# Reviewing a nanobody interface with a DUF2591 protein

The target, a DUF2591 domain-containing protein from Burkholderiaceae (possibly one domain of it): MRVEFVSGILLDYWVARASGIEFKTAREAALALDGQMAPCIFKTAQGTLRIAREDVISAWRPSSDWTIGGDIIGRERIGIIPAGIDWKAYATGDMDATSYGVDPLIAAMRAFVVSKFGKEVPDENIFIQGL

The starting binder, a 121-residue nanobody (VHH): QVQLVESGGGSVQAGGSLRLSCAASGVLGGIINMGWFRQAPGKQREFVAAIFLRSGDTYYADSVKGRFTITRDNAKNTMYLQMDSLKPEDTAVYYCNALKRLSDDIYLWYWGQGTQVTVSS

A model of the two together, with the target as the first chain:
């Protein structure tokens, strides 16, 4: 799956993976089965992503929520410039990366994912298994 | 906003029994589940048992299935853990917790102070 075509909840999933955040079932997250020692993301029955971090569960939408995505941009020092009607972003991680998006957050989050995993990521079945 | 107070811990010989209590007070609306975790010295805190308040469904760690029973008394806002056939490896501080929904987007765990359980050989 090419990261340049990834958007929405699937992009948000890969942003969490790029941040080293583990995916768990909603049951595991709600029961705090690992004692909440490390942050995790999970998918709700309504098809949204949540993050369980410390003693709080909240929304996980870095590609559409500037409060979430902006923290990542700042932490990772992601650069963003206009590119015609779209946006181009630059990230440095395990490798130097660029990507594009229709808005700055999408471009930045894609660049971040490419910087960790390259231009292609596995097809994850988080939307197939039991959800 | 939610206060949880554990009690009933103590020392017992292997094969013995203890009953832990977790009394909840404060603003209790929105609690989804309550449960027990335990932590032995130098070890990671681990799940023991949980109960979902609406369904009454219960879940147990494999290490305690058949020996421990979680129950709730809704009238007293109190959750119990009956611990039978205790083993030295059950020695730990036991914590109760509750997951509360504050809004559609925000959930919060509350934790008690812990109660010590010691099982001698």
């Amino acid at each position: 799956m090419r990261v340049e075509f990834v958007s929405g909840i699937l992009l948000d999933y890969w942003v969490a993976r790029a941040s080293g955040i583990e995916f768990k079932t909603a049951r595991e997250a709600a029961l705090a089965l690992d004692g909440q020692m490390a942050p995790c993301i999970f998918k709700t029955a309504q098809g949204t992503l949540r993050i369980a971090r410390e003693d709080v569960i909240s929304a996980w939408r870095p590609s559409s929520d500037w409060t979430i995505g902006g923290d990542i941009i700042g932490r990772e020092r992601i650069g963003i410039i206009p590119a015609g009607i779209d946006w181009k972003a630059y990230a440095t991680g395990d490798m130097d990366a660029t990507s594009y998006g229709v808005d700055p957050l999408i471009a930045a989050m894609r660049a971040f994912v490419v910087s960790k995993f390259g231009k292609e990521v596995p097809d994850e079945n988080i939307f197939i298994q039991g959800l | 906003q939610v206060q949880l107070v554990e009690s009933g811990g103590g020392s017992v010989q292997a094969g013995g029994s203890l009953r832990l209590s977790c009394a909840a007070s404060g603003v209790l609306g929105g609690i989804i589940n309550m449960g027990w975790f335990r932590q032995a010295p130098g070890k990671q805190r681990e799940f023991v048992a949980a109960i979902f308040l609406r369904s009454g469904d219960t879940y147990y760690a494999d290490s305690v299935k058949g020996r421990f029973t979680i129950t709730r008394d809704n009238a007293k806002n109190t959750m119990y853990l009956q611990m039978d056939s205790l083993k030295p490896e059950d020695t730990a501080v036991y914590y109760c917790n509750a997951l509360k929904r504050l809004s559609d987007d925000i959930y919060l765990w509350y934790w008690g102070q812990g109660t010590q359980v010691t099982v001698s050989s």

The site has two main parts. One is a helical stretch of the target holding Arg27, Ala29, Ala30 and Leu31, which continues into a loop through Ala32, Leu33 and Gly35. The nanobody covers it with CDR1, CDR2 and framework residues. The other is the target's Asp55 and the strand that follows, Val56 to Ala59, along which the nanobody's CDR3 runs.

Residues are numbered sequentially along each chain, with no antibody numbering scheme. Every mutation is in the binder, and each mutant is built on the best design so far and compared with it. All structures and effects are computed, not measured: each outcome rests on how a structure prediction model scores the interface.

## CDR2 and CDR3 at the target helix

Ala50Tyr makes the modelled interaction far weaker. The binder's Ala50, in CDR2, rests its methyl group against the target's Leu31, which the binder's Phe52 and Tyr59 also touch. With tyrosine here, the model cannot place the nanobody reliably. A plausible reading is that the space around the target leucine is already filled and has no room for another ring.

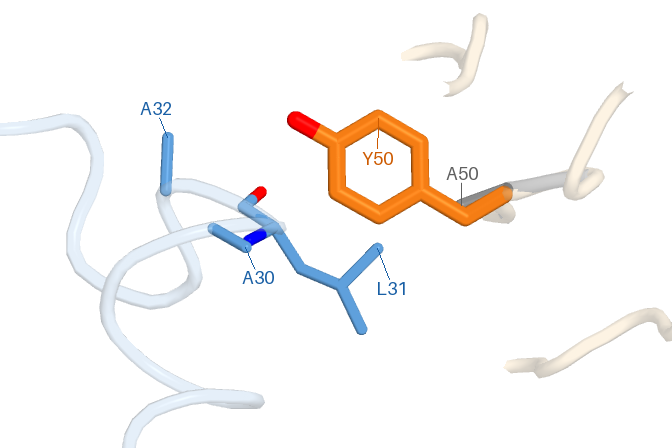
Ala50Tyr laid onto the earlier design's pose near target Ala30, Leu31 and Ala32, with the old side chain in gray, the new one in orange and target residues in blue. In every panel, a dashed line is a polar contact in that particular model; the discussion ignores those that don't recur across predictions.

The double mutant Leu99Trp + Ile106Asn scores far below the starting design. Both positions are in CDR3: Leu99 lies against the target's Ala30 and Ile57, linking helix and strand, while Ile106 leans on the target's Ser58. The mutant has no dependable pose from which to read new contacts. Tryptophan may be too bulky for the gap between helix and strand, but this pair alone cannot separate the two mutations.

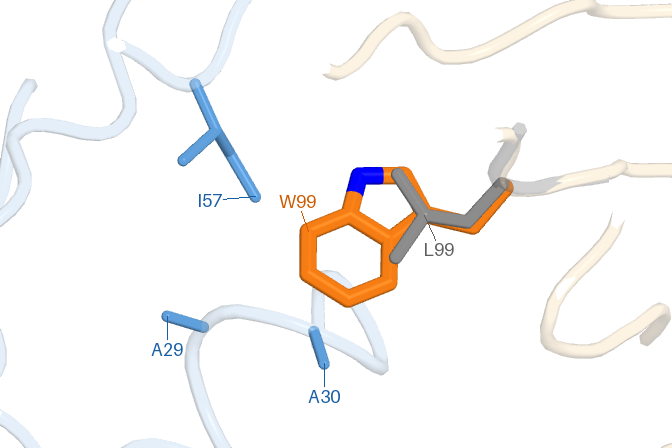
Leu99Trp superposed on the earlier pose, with target Ala29, Ala30 and Ile57.

With Asn33Leu + Trp109Ser, the modelled interface deteriorates sharply. The binder's Asn33, in CDR1, hydrogen-bonds to the backbone of target Ala30, which a leucine side chain cannot do. Trp109, in CDR3, spreads across the target's Ala29, Ala30, Ala32, Ala52, Asp55 and Ile57, and forms a backbone-to-backbone hydrogen bond with that aspartate. Serine could cover little of this surface. The mutant's placement is uncertain, and either loss might be responsible.

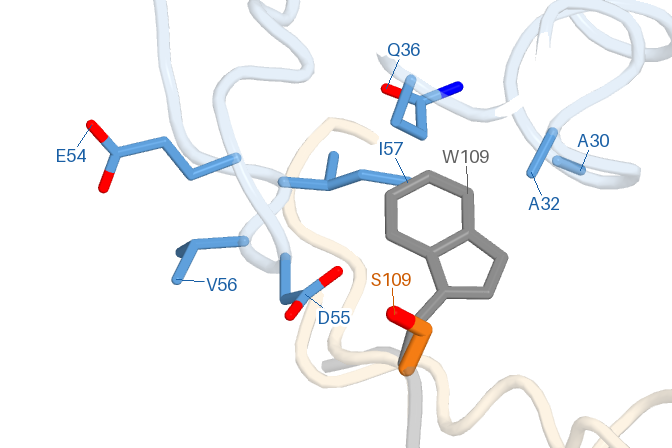
Trp109Ser set on the earlier pose, among target Ala30, Ala32, Gln36, Glu54, Asp55, Val56 and Ile57.

## CDR3 along the target strand

For Ile106Asn on its own, the predicted effect is negative. The isoleucine lies against target Ser58, whereas the asparagine mutant does not settle into a trustworthy pose. Isoleucine branches at its beta carbon, which favors an extended backbone, so asparagine may hold this part of CDR3 less well in line with the strand. The drop is smaller than with Leu99Trp + Ile106Asn, suggesting that the tryptophan adds a cost of its own in that pair.

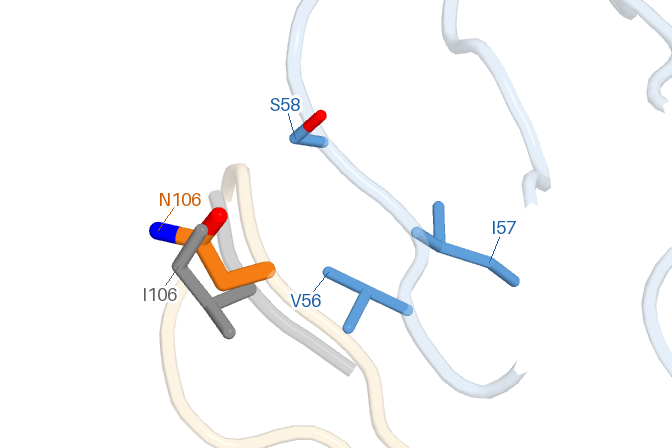
Ile106Asn beside target Val56, Ile57 and Ser58.

Leu108Asp scores far below the starting design. The binder's Leu108 sits on the target's Val56, next to the acidic Asp55. No reliable complex emerges with aspartate in its place, so the explanation is an inference: a new carboxylate this close to the target's own would probably be repelled.

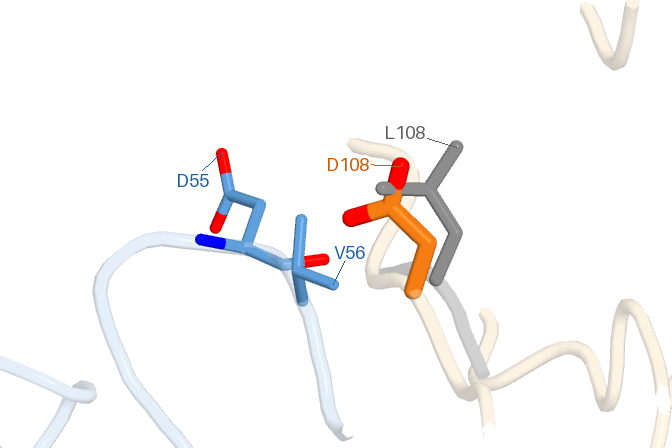
Leu108Asp overlaid on the earlier pose, next to target Asp55 and Val56.

When Asp105Glu + Tyr107Val is introduced, the modelled interaction gets much weaker. The binder's Asp105 only grazes the target's Arg50, Ile57, Ser58 and Ala59. Tyr107 is more firmly engaged, pairing its backbone with that of target Ile57 and resting against the same residue. Valine could make the backbone bond in principle, but offers much less side-chain surface. That makes it the likelier cause, although the mutations come together and the mutant's pose is too uncertain to check.

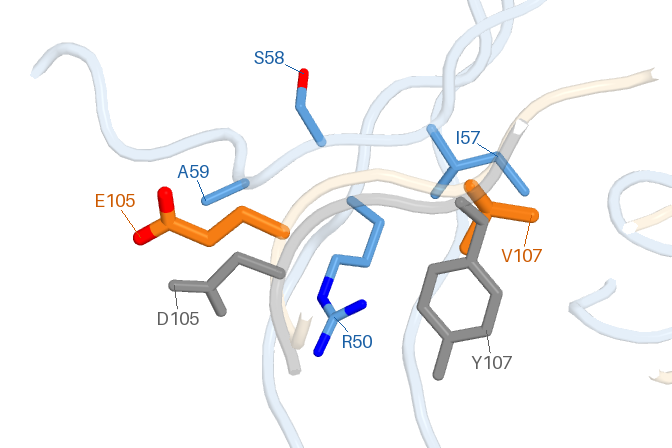
Tyr107Val and Asp105Glu placed on the earlier pose, with target Arg50, Ile57, Ser58 and Ala59.

## Aromatic side chains over the helix and strand

The predicted effect of Tyr59Thr + Asn97Asp is strongly negative. In CDR2, Tyr59 hydrogen-bonds to the target's Arg27 and lies against both that arginine and Leu31. Threonine probably falls short of them. The binder's Asn97, at the base of CDR3, has no consistent contact with the target, but a charge there could disturb the loop. The model finds no convincing arrangement for the mutant, and the share of each mutation is unknown.

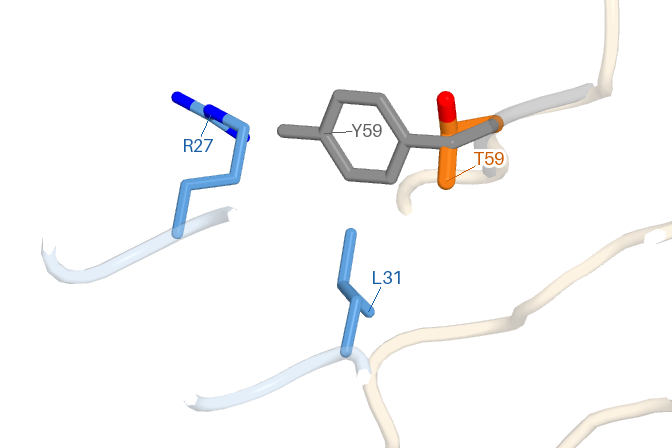
Tyr59Thr mapped onto the earlier pose, facing target Arg27 and Leu31.

Tyr107Leu + Trp109Asn also falls far below the starting design in score. It removes both aromatic rings from the stretch of CDR3 whose backbone pairs with the target's Ile57 and Asp55. Leucine stays nonpolar but lacks a flat face, and asparagine is small and polar where tryptophan covers several target alanines. The complex is no longer well defined, which suggests that the backbone pairing needs support from at least one of these rings.

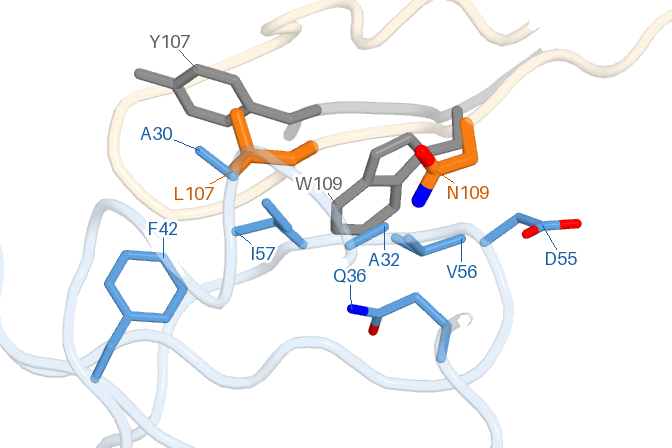
Trp109Asn and Tyr107Leu laid onto the earlier pose, with target Ala30, Ala32, Gln36, Phe42, Asp55, Val56 and Ile57.

## The CDR3 segment from 105 to 109

With Asp105Glu + Ile106Thr, the modelled interface improves. Where the binder's Asp105 only brushes the target, Glu105, longer by one methylene, rests on target Ala59 and forms a salt bridge with target Arg61. Thr106 keeps isoleucine's beta branch but trades its packing on target Ser58 for light contact with Val56, Ile57 and Ser58. Elsewhere, the binder's Tyr59 loses its hydrogen bond to target Arg27.

The salt bridge is an appealing explanation, though neither mutation is tested alone. Glutamate's presence here also points further toward Tyr107Val as the trouble in the earlier pair. This mutant becomes the best design so far, and both mutations are carried forward.

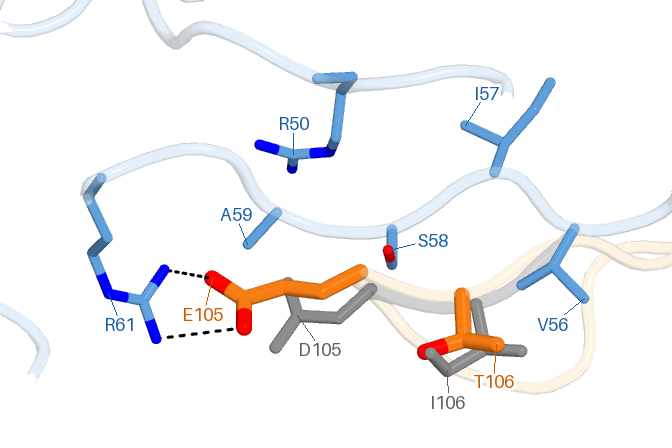
Asp105Glu and Ile106Thr with target Arg50, Val56, Ile57, Ser58, Ala59 and Arg61.

Trp109Phe makes the modelled interaction stronger. In the best design so far, Trp109 contacts the target's Ala30, Ala32, Gln36 and Asp55. Phenylalanine keeps all of these, preserves the backbone hydrogen bond with Asp55, and also reaches target Ile57. The smaller, wholly nonpolar ring appears to seat better between helix and strand while still providing an aromatic face. Phe109 is kept.

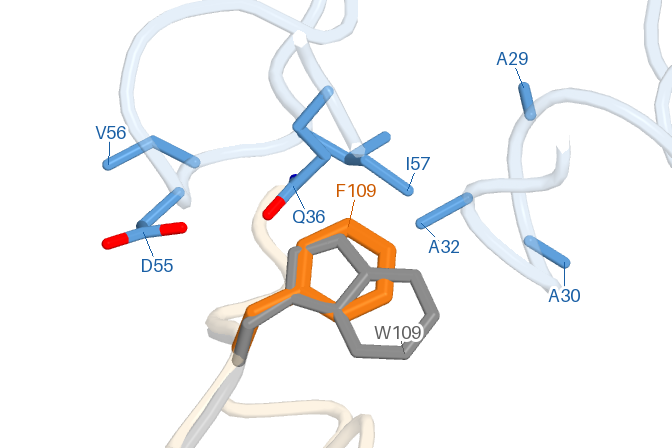
Trp109Phe among target Ala29, Ala30, Ala32, Gln36, Asp55, Val56 and Ile57.

Glu105Asn + Tyr107Lys scores far below the best design so far. Asparagine is shorter than glutamate and neutral, so it cannot keep the salt bridge to target Arg61. Lysine replaces the ring lying on target Ile57 with a flexible, charged chain. No credible pose results, and either mutation could account for that. Every mutant that replaces the binder's Tyr107 scores much lower, but each also carries a second mutation.

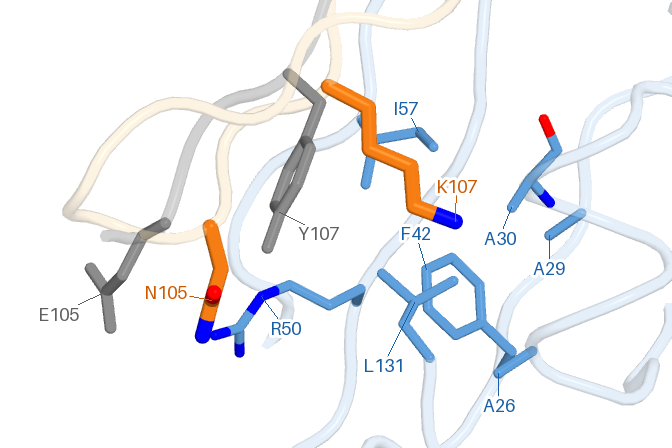
Tyr107Lys and Glu105Asn superposed on the earlier pose, with target Ala26, Ala29, Ala30, Phe42, Arg50, Ile57 and Leu131.

Leu108Met leaves the modelled interface essentially unchanged. Leucine lies against target Val56, while methionine only skims Val56 and Asp55. Since loosening the contact costs nothing evident, close packing at this position seems to matter little. The best design so far keeps its leucine.

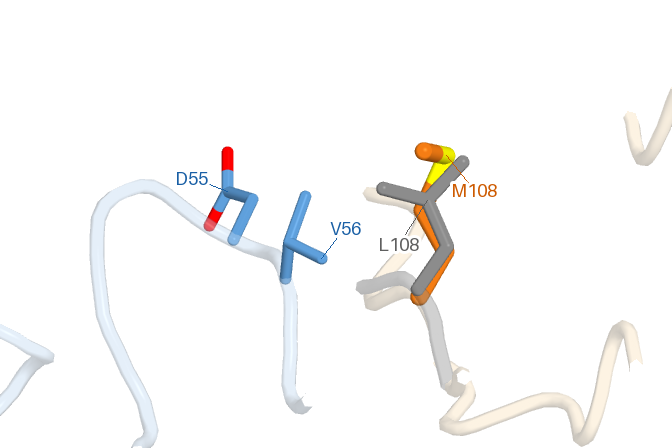
Leu108Met near target Asp55 and Val56.

The predicted effect of Leu108Arg is positive. Like methionine, arginine gives up leucine's packing and makes only glancing contact with the target's Asp55 and Val56. No salt bridge appears, so direct contacts do not explain the gain. Longer-range attraction to Asp55 would fit the whole series: the negative side chain scores far lower, the two neutral ones are level, and the positive one scores higher. Arg108 joins the best design so far.

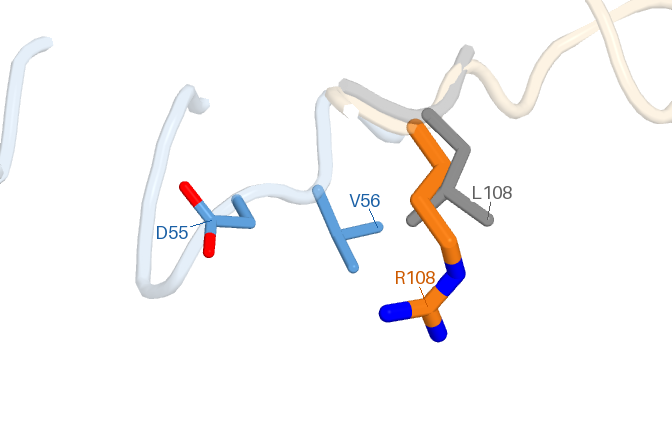
Leu108Arg near target Asp55 and Val56.

## Packing around target Ala30 and Leu31

Under Leu99Phe + Phe109Tyr, the modelled interface deteriorates greatly. The binder's Phe99 touches target Ala30 and Ile57, just as leucine does. Tyr109 keeps the backbone bond to target Asp55 and packing on Ala32, Asp55 and Ile57. It stops packing on target Ala30, but gains hydrogen bonds to the Ala29 backbone and to Gln36, against which it also rests. The binder's Glu105 picks up contact with target Arg50.

These contacts do not account for so large a drop. Two enlarged side chains may crowd the same patch, or burying a hydroxyl may cost more than its bonds return. Extra hydrogen bonds are no guarantee of a better prediction, and neither mutation is kept.

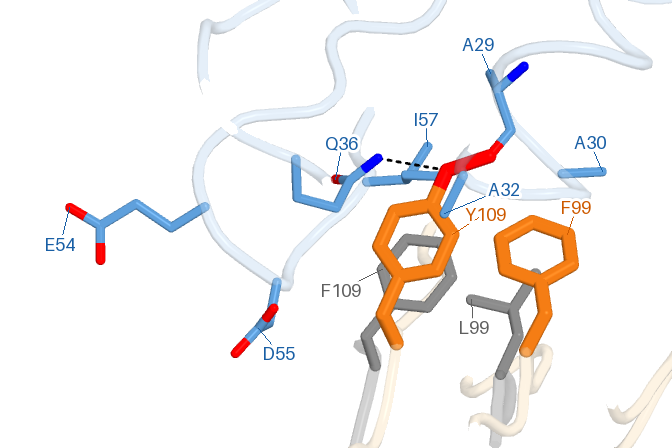
Phe109Tyr and Leu99Phe with target Ala29, Ala30, Ala32, Gln36, Glu54, Asp55 and Ile57.

Phe52Ser leaves the modelled interaction far weaker. The binder's Phe52, in CDR2, lays its ring on target Leu31, and with serine the nanobody's position becomes uncertain. A small polar side chain would probably leave that leucine partly uncovered. Taken with Ala50Tyr, this suggests that it matters which CDR2 position supplies the bulk.

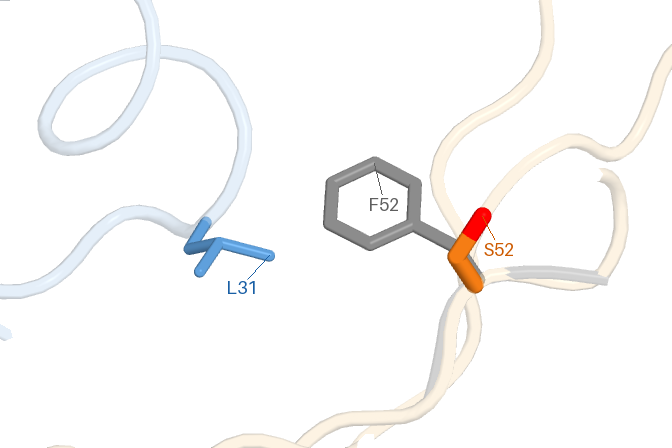
Phe52Ser overlaid on the earlier pose, opposite target Leu31.

Leu99Ile scores far below the best design so far. The binder's leucine spans target Ala30 and Ile57, while the isoleucine mutant yields no firm pose. The two residues match in size and are both nonpolar, so shape is the likely issue: branching closer to the backbone may spoil the fit or shift CDR3. The mutants with tryptophan or phenylalanine here are also consistent with a closely fitted space.

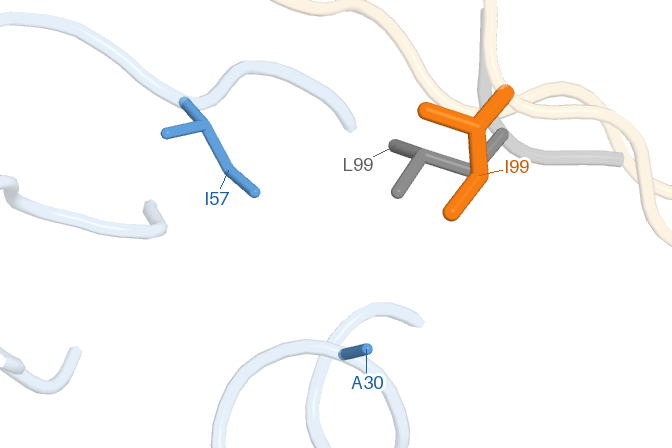
Leu99Ile with target Ala30 and Ile57.

## The resulting interface

The best design overall carries Asp105Glu + Ile106Thr + Leu108Arg + Trp109Phe, all in CDR3. It scores far above the starting design, and its interface is predicted with confidence.

Its sequence: QVQLVESGGGSVQAGGSLRLSCAASGVLGGIINMGWFRQAPGKQREFVAAIFLRSGDTYYADSVKGRFTITRDNAKNTMYLQMDSLKPEDTAVYYCNALKRLSDETYRFYWGQGTQVTVSS

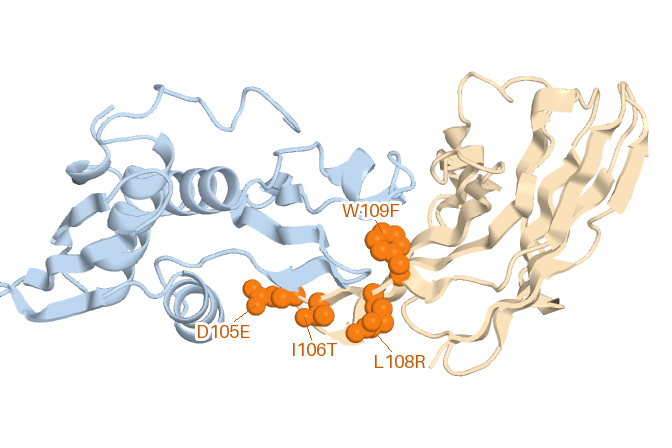
The whole final complex, with the target in pale blue, the binder in pale orange and the side chains that differ from the start as orange spheres.

## What this target wants from a binder

Over the target helix, the predictions favor a closely fitted nonpolar surface. That means a ring at binder position 52, a small residue at 50 and Tyr59 around target Leu31, with leucine at 99 bridging target Ala30 and Ile57. The binder's Asn33 supplies a hydrogen bond to the Ala30 backbone.

Along the strand, they favor CDR3 backbone pairing with target Asp55 and Ile57, supported by tyrosine at binder position 107 and phenylalanine at 109. Glutamate at 105 reaches target Arg61, with beta-branched threonine beside it, and arginine suits 108, near target Asp55. The evidence for binder positions 33, 59, 105 and 107, and for threonine at 106, comes only from paired mutations.

The framework also contributes in the final model, though no mutant tests it. The binder's Phe37 and Phe47 cover the target loop from Ala32 to Gly35, its Arg45 hydrogen-bonds to the Gly35 backbone, and its Trp111 to target Asp55.

The predictions argue against added bulk at binder position 50, a small polar residue at 52, reshaping the side chain at 99, asparagine at 106, a negative charge at 108, and stripping the rings from 107 and 109.